User: A patch of lysines, arginine and glutamates surrounds a loop with exposed backbone, so a binder has to satisfy mixed charges and main-chain hydrogen bonds together. The target is an AsnC/Lrp ligand-binding domain protein, a transcription regulator from Nitrososphaerota, and the binder is an antibody Fv.

Target: MAVQAYVFITTRAGKAKDVAEQVGKISGCRLACMITGRYDVLVLIEAEDLKKLTDTVLSKIHTIDGVERTETAIVV

Starting Fv: VH: QVQLVQSGAEVKKPGASVKVSCKAFGYTFTKYDMHWVRQAPGQGLEWVGWIYPLFGVAKYAQKFQGRVTMTRDTSISTAYMELSRLRSDDTAVYYCARIDYYGSYDYFGVWGQGTMVTVSS VL: DIQMTQSPSSVSASVGDRVTIACRASQDIDDYLNWYQQRPGKAPQLLIYAADNLQSGVPSRFSGSGSGTDFTLTINSLQPEDFATYYCQQSDEKPFTFGGGTKLEIK

The predicted pose of the binder on its target:
Amino acid sequence: MAVQAYVFITTRAGKAKDVAEQVGKISGCRLACMITGRYDVLVLIEAEDLKKLTDTVLSKIHTIDGVERTETAIVV
Amino acid sequence: QVQLVQSGAEVKKPGASVKVSCKAFGYTFTKYDMHWVRQAPGQGLEWVGWIYPLFGVAKYAQKFQGRVTMTRDTSISTAYMELSRLRSDDTAVYYCARIDYYGSYDYFGVWGQGTMVTVSS
Amino acid sequence: DIQMTQSPSSVSASVGDRVTIACRASQDIDDYLNWYQQRPGKAPQLLIYAADNLQSGVPSRFSGSGSGTDFTLTINSLQPEDFATYYCQQSDEKPFTFGGGTKLEIK
Repeated sequence: MAVQAYVFITTRAGKAKDVAEQVGKISGCRLACMITGRYDVLVLIEAEDLKKLTDTVLSKIHTIDGVERTETAIVV
Repeated sequence: QVQLVQSGAEVKKPGASVKVSCKAFGYTFTKYDMHWVRQAPGQGLEWVGWIYPLFGVAKYAQKFQGRVTMTRDTSISTAYMELSRLRSDDTAVYYCARIDYYGSYDYFGVWGQGTMVTVSS
Repeated sequence: DIQMTQSPSSVSASVGDRVTIACRASQDIDDYLNWYQQRPGKAPQLLIYAADNLQSGVPSRFSGSGSGTDFTLTINSLQPEDFATYYCQQSDEKPFTFGGGTKLEIK
């Protein structure tokens, strides 16, 4: 069964649009949008299992310029 | 059956615009990205852009920035691609294609039949 | 953007032959590689996703292999319906780019 997760991203000042755009390019990204409040970008990702989600999809998010912190909530 | 049906062939002069439609059947239109891919006669496949039908937000390949507009009408489950300031090298078959998913893997699982656009002087 | 290079651009073969088609990515794309078949006058159709996973209904004479930057499509024991053009396409990041295609012709 595929695994889904929401990823809440805090970006460097002025980077939220660029980060949302770059995350939206990643295979496995189902939603990437700018948000207000505590976080700057909301992402929904999907992968075939938890290992692939963390090792491939989520790690690609961490390499994007402007990403400061992420918080991941696995969908159960 | 999941199906994409495109508008008919178009013949245009250089400098004109063309708008191709792609009507979706058999699935929830707003749940899947819609992409556009073109193929010049005797040539390979070239990605043009995509649209998120739920939000109506589109992104285009750099080559087409400023000349292409992708839109949709969710009430009739139809995507549109408009290409302006046509040149003879825009002559191609234009396909709409839906992204299908298996986990993190994306692929073009459903294709429209293609729309031939001929640009000639 | 990720560039995809296919080789050869065309190949002549006979029914029953074994054919291999190569695809190279300009950067590591893990196993995010799809193969499509396009018959003359028709839209492309998916053959293989994730480098080596056959789509439902695709004959077992088709197989894919590779990861990283180098990938191969193999057709064992060619049949008359296999004479078509084949495209690789990366799905690691948008824009999802295609190789230049390989036209498989009857000898």

How should I read the comparisons?

Advisor: All structures and binding outcomes here come from computation, with nothing measured experimentally. Binder residues carry H: or L: for the heavy or light chain, numbered sequentially along each, and target residues have no prefix. Each candidate is compared with the parent sequence, the best design so far.

User: What about Y to L at position H:101 with D to Y at position L:92?

Advisor: H:Y101 rests against R30, while L:D92 pairs backbones with S27 and forms a salt bridge with K60. Predicted affinity decreases sharply. No reliable pose emerges, though losing the charge that complements K60 is a plausible cause.

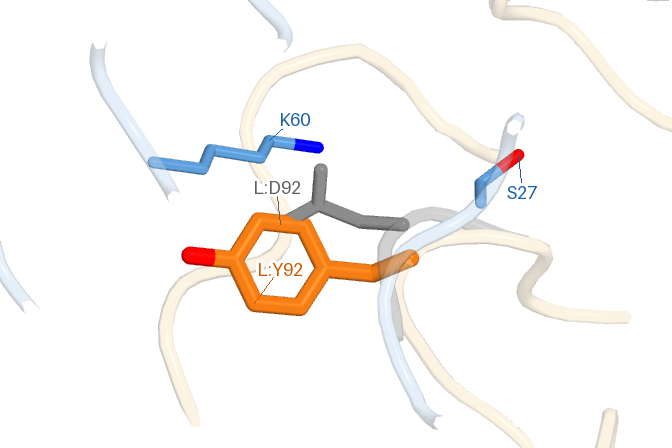
D to Y at position L:92 near S27 and K60, with the old side chain gray, the new one orange and target residues blue. Throughout, dashed lines are the polar contacts of just the one model drawn; the discussion ignores those that don't recur across predictions.

User: And Y to L at position H:101 with Y to Q at position H:105?

Advisor: H:Y101 touches R30, and H:Y105 hydrogen-bonds to E48 and K52. Predicted affinity increases greatly, making this the parent sequence. In a shifted pose, H:L101 lies against E46 and A47, H:Q105 grazes S27, H:D33 gains a salt bridge with R30, and H:Y52 meets R30 and L44. Removing the rings may allow a better overall fit, but neither mutation can be credited alone.

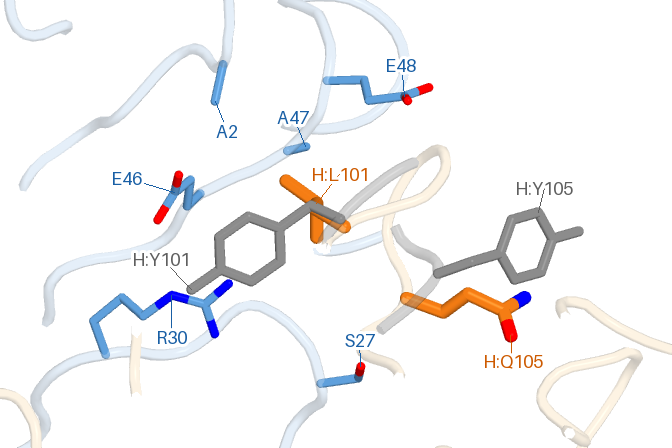
Y to L at position H:101 and Y to Q at position H:105 near S27, R30, E46 and A47, with the old binder overlaid on the new pose.

User: How about D to E at position H:33 with K to H at position L:94?

Advisor: H:D33 pairs with R30, and L:K94 hydrogen-bonds to the backbone of G24, K25, I26 and C29. This candidate is computed to be strongly unfavorable. Glutamate keeps the salt bridge, but histidine bonds only to G24 and K25. It probably lacks the reach and charge that let lysine engage several carbonyls.

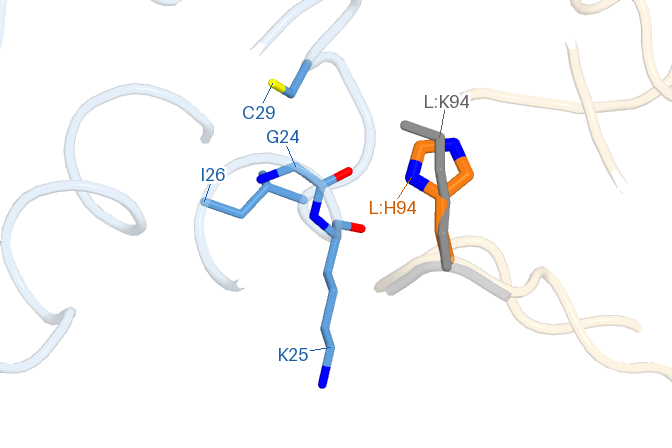
K to H at position L:94 beside G24, K25, I26 and C29.

User: What follows from L to P at position H:101 with K to R at position L:94?

Advisor: The leucine contacts E46 and A47, and the lysine holds the target loop's backbone. Predicted affinity is much lower, with no dependable placement. Proline may distort the heavy chain's third loop, and arginine's broad tip may not fit where lysine's does.

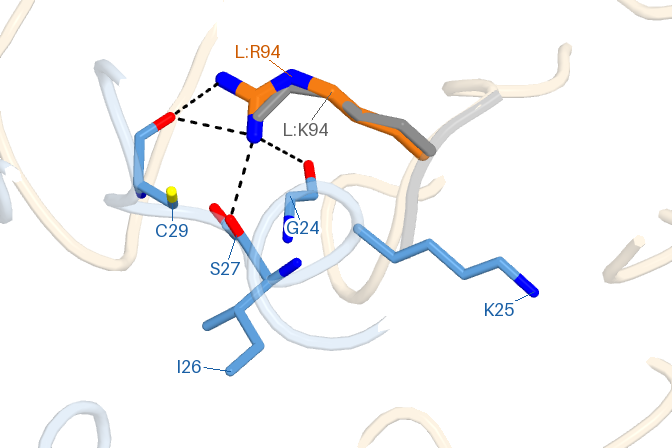
K to R at position L:94 beside G24, K25, I26, S27 and C29.

User: What about E to L at position L:93 with F to Y at position L:96?

Advisor: L:E93 leans on K25, and L:F96 on S27. Predicted affinity is higher, so both mutations join the parent sequence. L:L93 touches K25 and I26, L:Y96 only brushes the loop, and H:D106 loses some contact with S27. Added nonpolar packing at I26 could explain the gain, although the mutations are not separated.

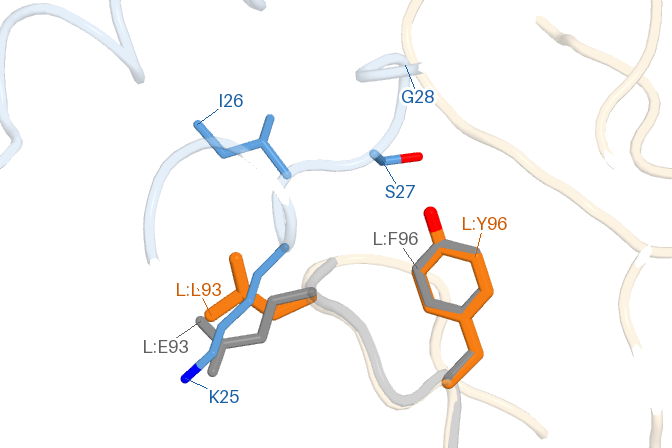
E to L at position L:93 and F to Y at position L:96 near K25, I26, S27 and G28.

User: And L to F at position H:101 with D to S at position L:92?

Advisor: H:L101 sits against E46 and A47, while L:D92 engages S27 and K60. Predicted affinity decreases steeply, and the arrangement is uncertain. Serine cannot form the salt bridge, and phenylalanine may be too bulky.

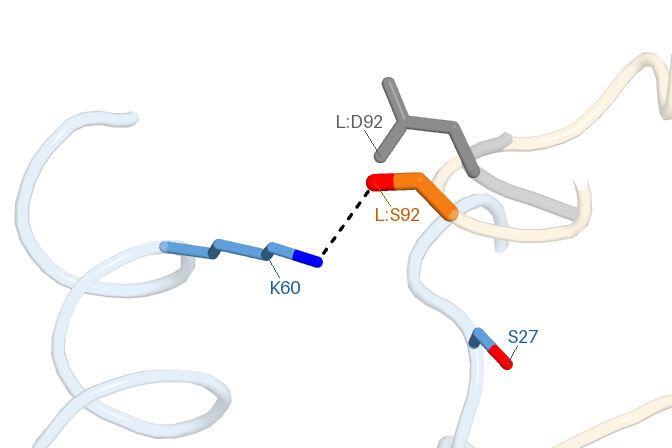
D to S at position L:92 near S27 and K60.

User: How does Q to T at position H:105 fare with K to E at position L:94?

Advisor: The glutamine hardly reaches S27, whereas the lysine bonds along the loop backbone. The pair is computed to be highly unfavorable, with no trustworthy pose. Although L:K94 sits near the like-charged R30, reversing its charge probably costs more than it relieves, since carboxylate cannot donate hydrogen bonds to carbonyls.

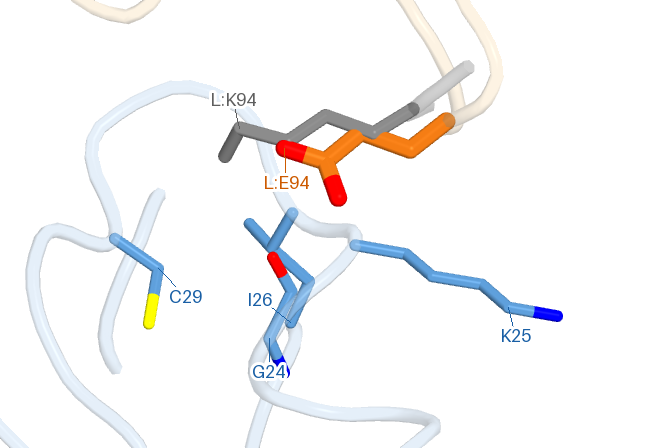
K to E at position L:94 near G24, K25, I26 and C29, overlaid on the parent's pose.

User: What about D to R at position H:106 with D to W at position L:92?

Advisor: Both aspartates bond to S27, and they form salt bridges with R30 and K60, respectively. Predicted affinity is far lower. No clear binding mode appears, plausibly because both basic residues lose an acidic partner and the new arginine repels R30.

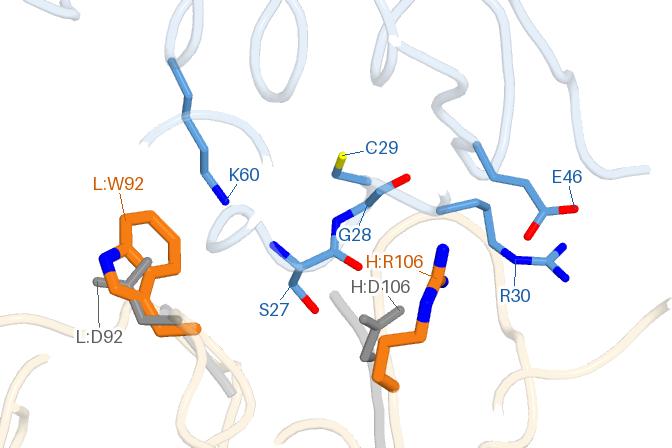
D to R at position H:106 and D to W at position L:92 near S27, G28, R30 and K60.

User: And Y to W at position H:52 with L to D at position H:101?

Advisor: H:Y52 hydrogen-bonds to Q4 and lies against R30 and L44, while H:L101 meets E46 and A47. There is a large decrease in predicted affinity, and the pose is unresolved. Aspartate may repel E46, and tryptophan may crowd its neighbors.

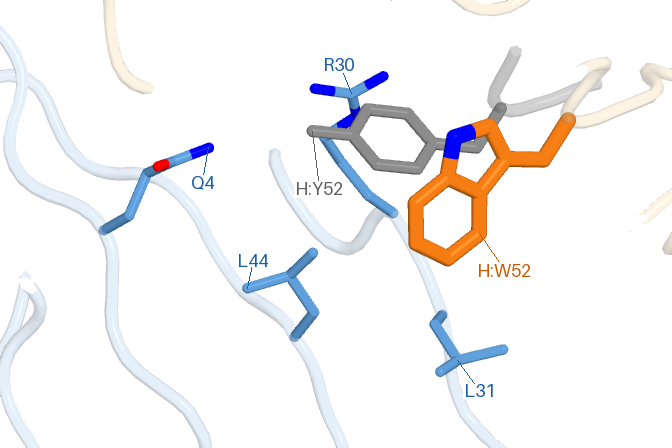
Y to W at position H:52 near Q4, R30, L31 and L44.

User: What happens with W to Q at position H:50 and Q to Y at position H:105?

Advisor: H:W50 presses against R30, and H:Q105 skims S27. Predicted affinity decreases greatly. The restored tyrosine reaches E48 and K52, but H:Q50 only grazes C29, and H:G103 loses its backbone pairing with E48. Losing the aromatic support for R30 and disturbing that pairing may both contribute.

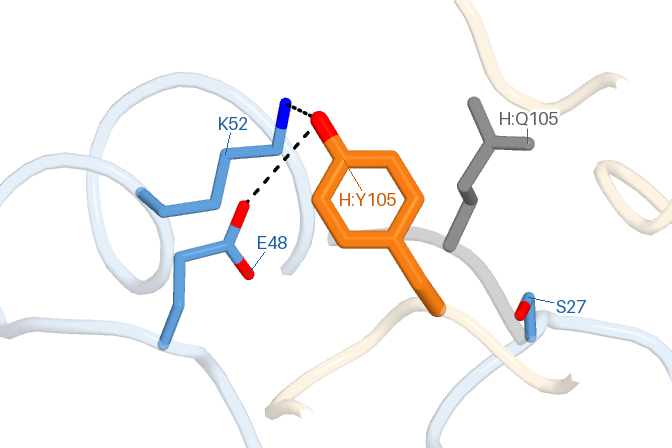
Q to Y at position H:105 near S27, E48 and K52.

User: How about I to N at position H:99 with G to N at position H:103?

Advisor: H:I99 has marginal contact with R30, and H:G103 bonds to E48 through its backbone. Predicted affinity is much lower. Those contacts persist and H:N103 adds one with K52, while H:D106 loses its bond to G28. The contacts do not readily explain so large a drop.

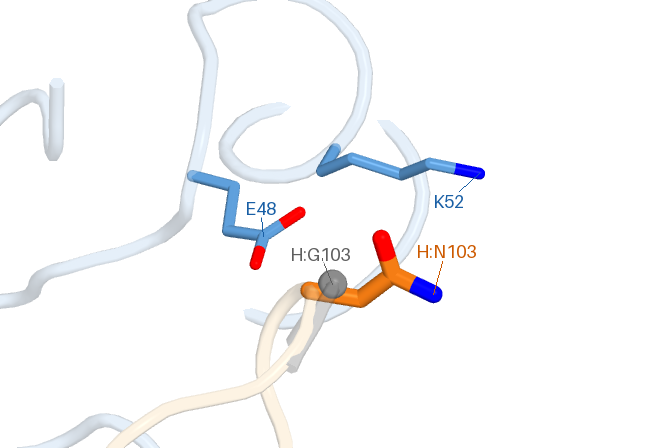
G to N at position H:103 near E48 and K52.

User: And Y to N at position H:52 with L to M at position H:101?

Advisor: The tyrosine contacts Q4, R30 and L44, and the leucine E46 and A47. Predicted affinity is essentially unchanged, so the parent sequence stays. H:N52 hydrogen-bonds to the R30 backbone, perhaps offsetting the lost ring, and the similarly nonpolar methionine keeps leucine's contacts.

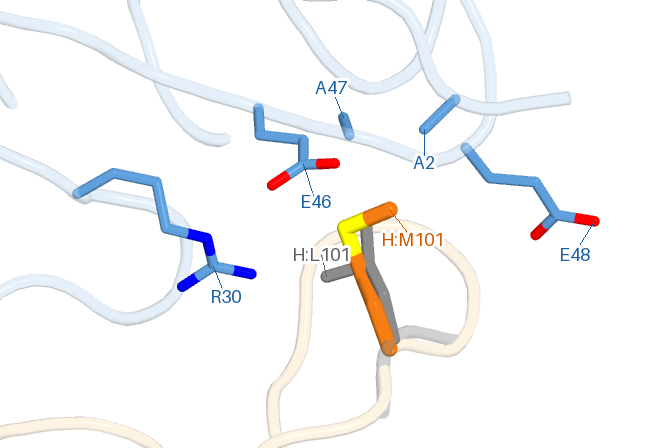
L to M at position H:101 near R30, E46, A47 and E48.

User: What about Y to N at position L:32 with S to T at position L:91?

Advisor: L:Y32 covers S27 and hydrogen-bonds to K60, while the L:S91 backbone bonds to S27. This combination is computed to be very unfavorable. Threonine retains that bond, but asparagine scarcely reaches K60 and no longer covers S27, suggesting that the ring's size matters.

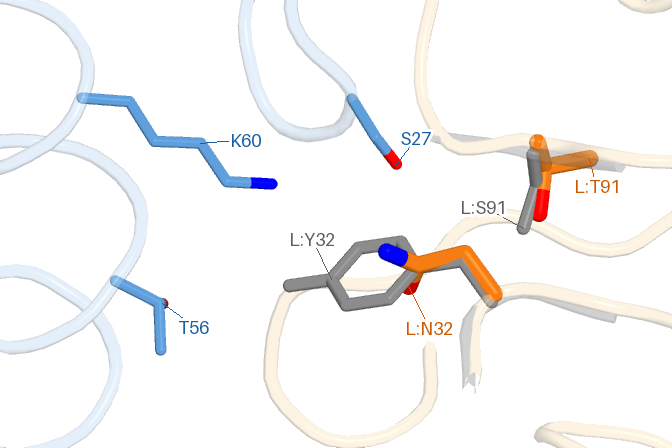
Y to N at position L:32 and S to T at position L:91 near S27, T56 and K60.

User: How does L to I at position H:101 fare with S to L at position H:104?

Advisor: H:L101 touches E46 and A47, and H:S104 touches T56. Predicted affinity is far lower. Yet isoleucine keeps the same partners, and H:L104 adds K52 packing and a backbone bond to S27. The contacts leave this result unexplained.

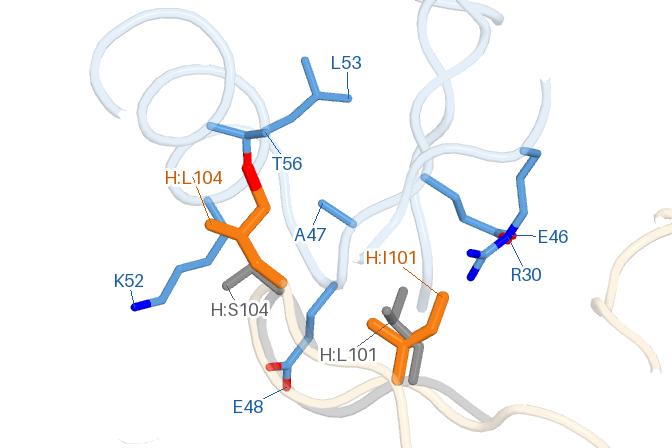
L to I at position H:101 and S to L at position H:104 near E46, A47, K52 and T56.

User: And V to I at position H:57 with S to R at position L:91?

Advisor: H:V57 rests on the target's L31, and L:S91 bonds to S27. Predicted affinity decreases sharply. Both contacts survive, but the pose shifts, separating H:L101 from E46 and A47 and breaking the backbone pairing between H:G103 and E48. Accommodating the long arginine may force that movement.

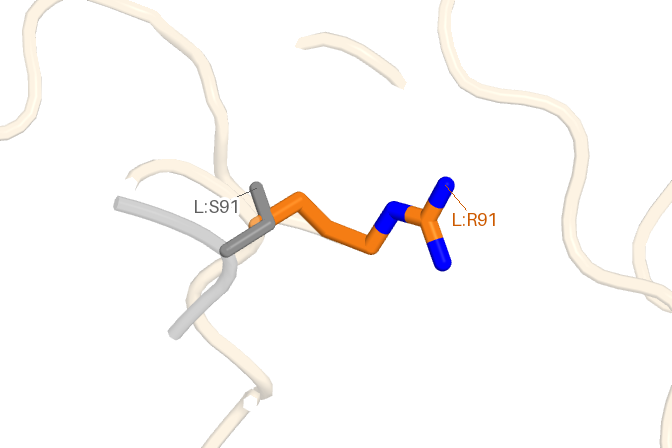
S to R at position L:91, with no target residue near enough to draw.

User: What about L to E at position H:101 with D to G at position H:106?

Advisor: H:L101 meets E46 and A47, while H:D106 bonds to S27, G28 and R30. The candidate is computed to be strongly unfavorable. H:E101 finds no stable contact, and H:G106 merely brushes S27. Repulsion from E46 and the missing R30 salt bridge are likely causes.

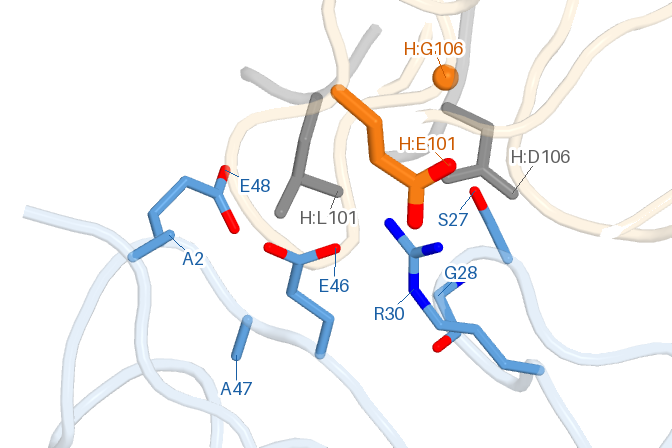
L to E at position H:101 and D to G at position H:106 near S27, G28, R30, E46 and A47.

User: And L to M at position H:101 with K to L at position L:94?

Advisor: H:L101 lies against E46 and A47, and L:K94 grips the loop backbone. Predicted affinity is much lower, with no convincing pose. Since methionine is tolerated in another candidate, suspicion falls on the loss of lysine's hydrogen-bonding tip.

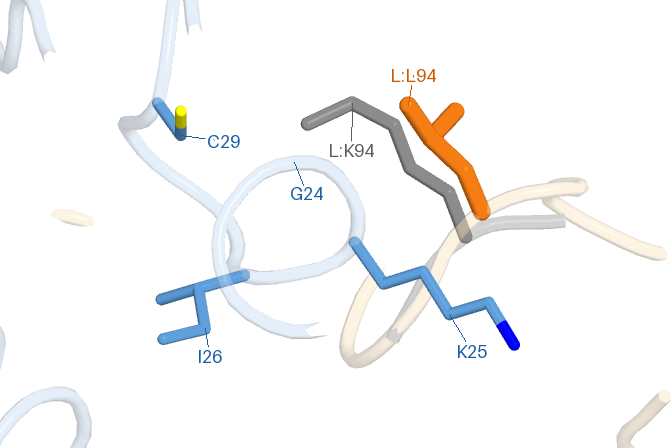
K to L at position L:94 beside G24, K25, I26 and C29.

User: Which design comes out best overall?

Advisor: It is the parent sequence carrying H:L101, H:Q105, L:L93 and L:Y96. Its predicted affinity is far higher than the starting design's, and its interface is modelled with confidence.

Final Fv: VH: QVQLVQSGAEVKKPGASVKVSCKAFGYTFTKYDMHWVRQAPGQGLEWVGWIYPLFGVAKYAQKFQGRVTMTRDTSISTAYMELSRLRSDDTAVYYCARIDLYGSQDYFGVWGQGTMVTVSS VL: DIQMTQSPSSVSASVGDRVTIACRASQDIDDYLNWYQQRPGKAPQLLIYAADNLQSGVPSRFSGSGSGTDFTLTINSLQPEDFATYYCQQSDLKPYTFGGGTKLEIK

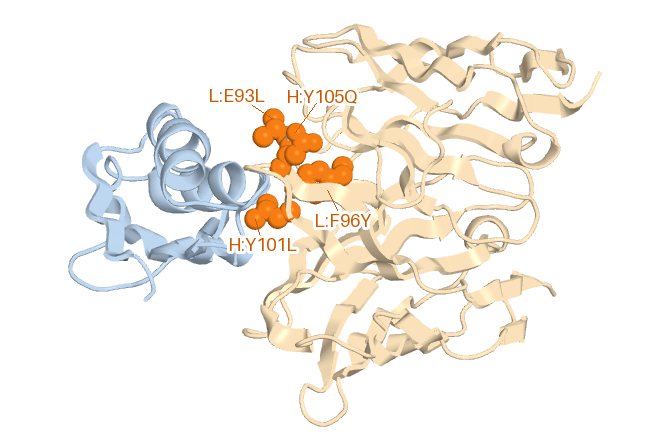
The final complex, with the target pale blue, the binder pale orange and side chains that differ from the start as orange spheres.

User: What does this target want from a binder?

Advisor: The predictions favor a light chain that holds the backbone from G24 to C29, with lysine at L:94, nonpolar packing at L:93, and both aspartate at L:92 and tyrosine at L:32 engaging S27 and K60. On the heavy chain, they favor surrounding R30 with acids at H:33 and H:106 and an aromatic ring at H:50, while H:F55 and H:V57 cover the target's L31. Leucine or methionine suits H:101, and small residues appear preferable at H:103, H:104 and L:91.

They disfavor replacing L:K94, even with arginine, removing the acids that face R30 and K60, or putting an acid at H:101 beside E46. Because the mutations come in pairs, each single-position preference remains an inference.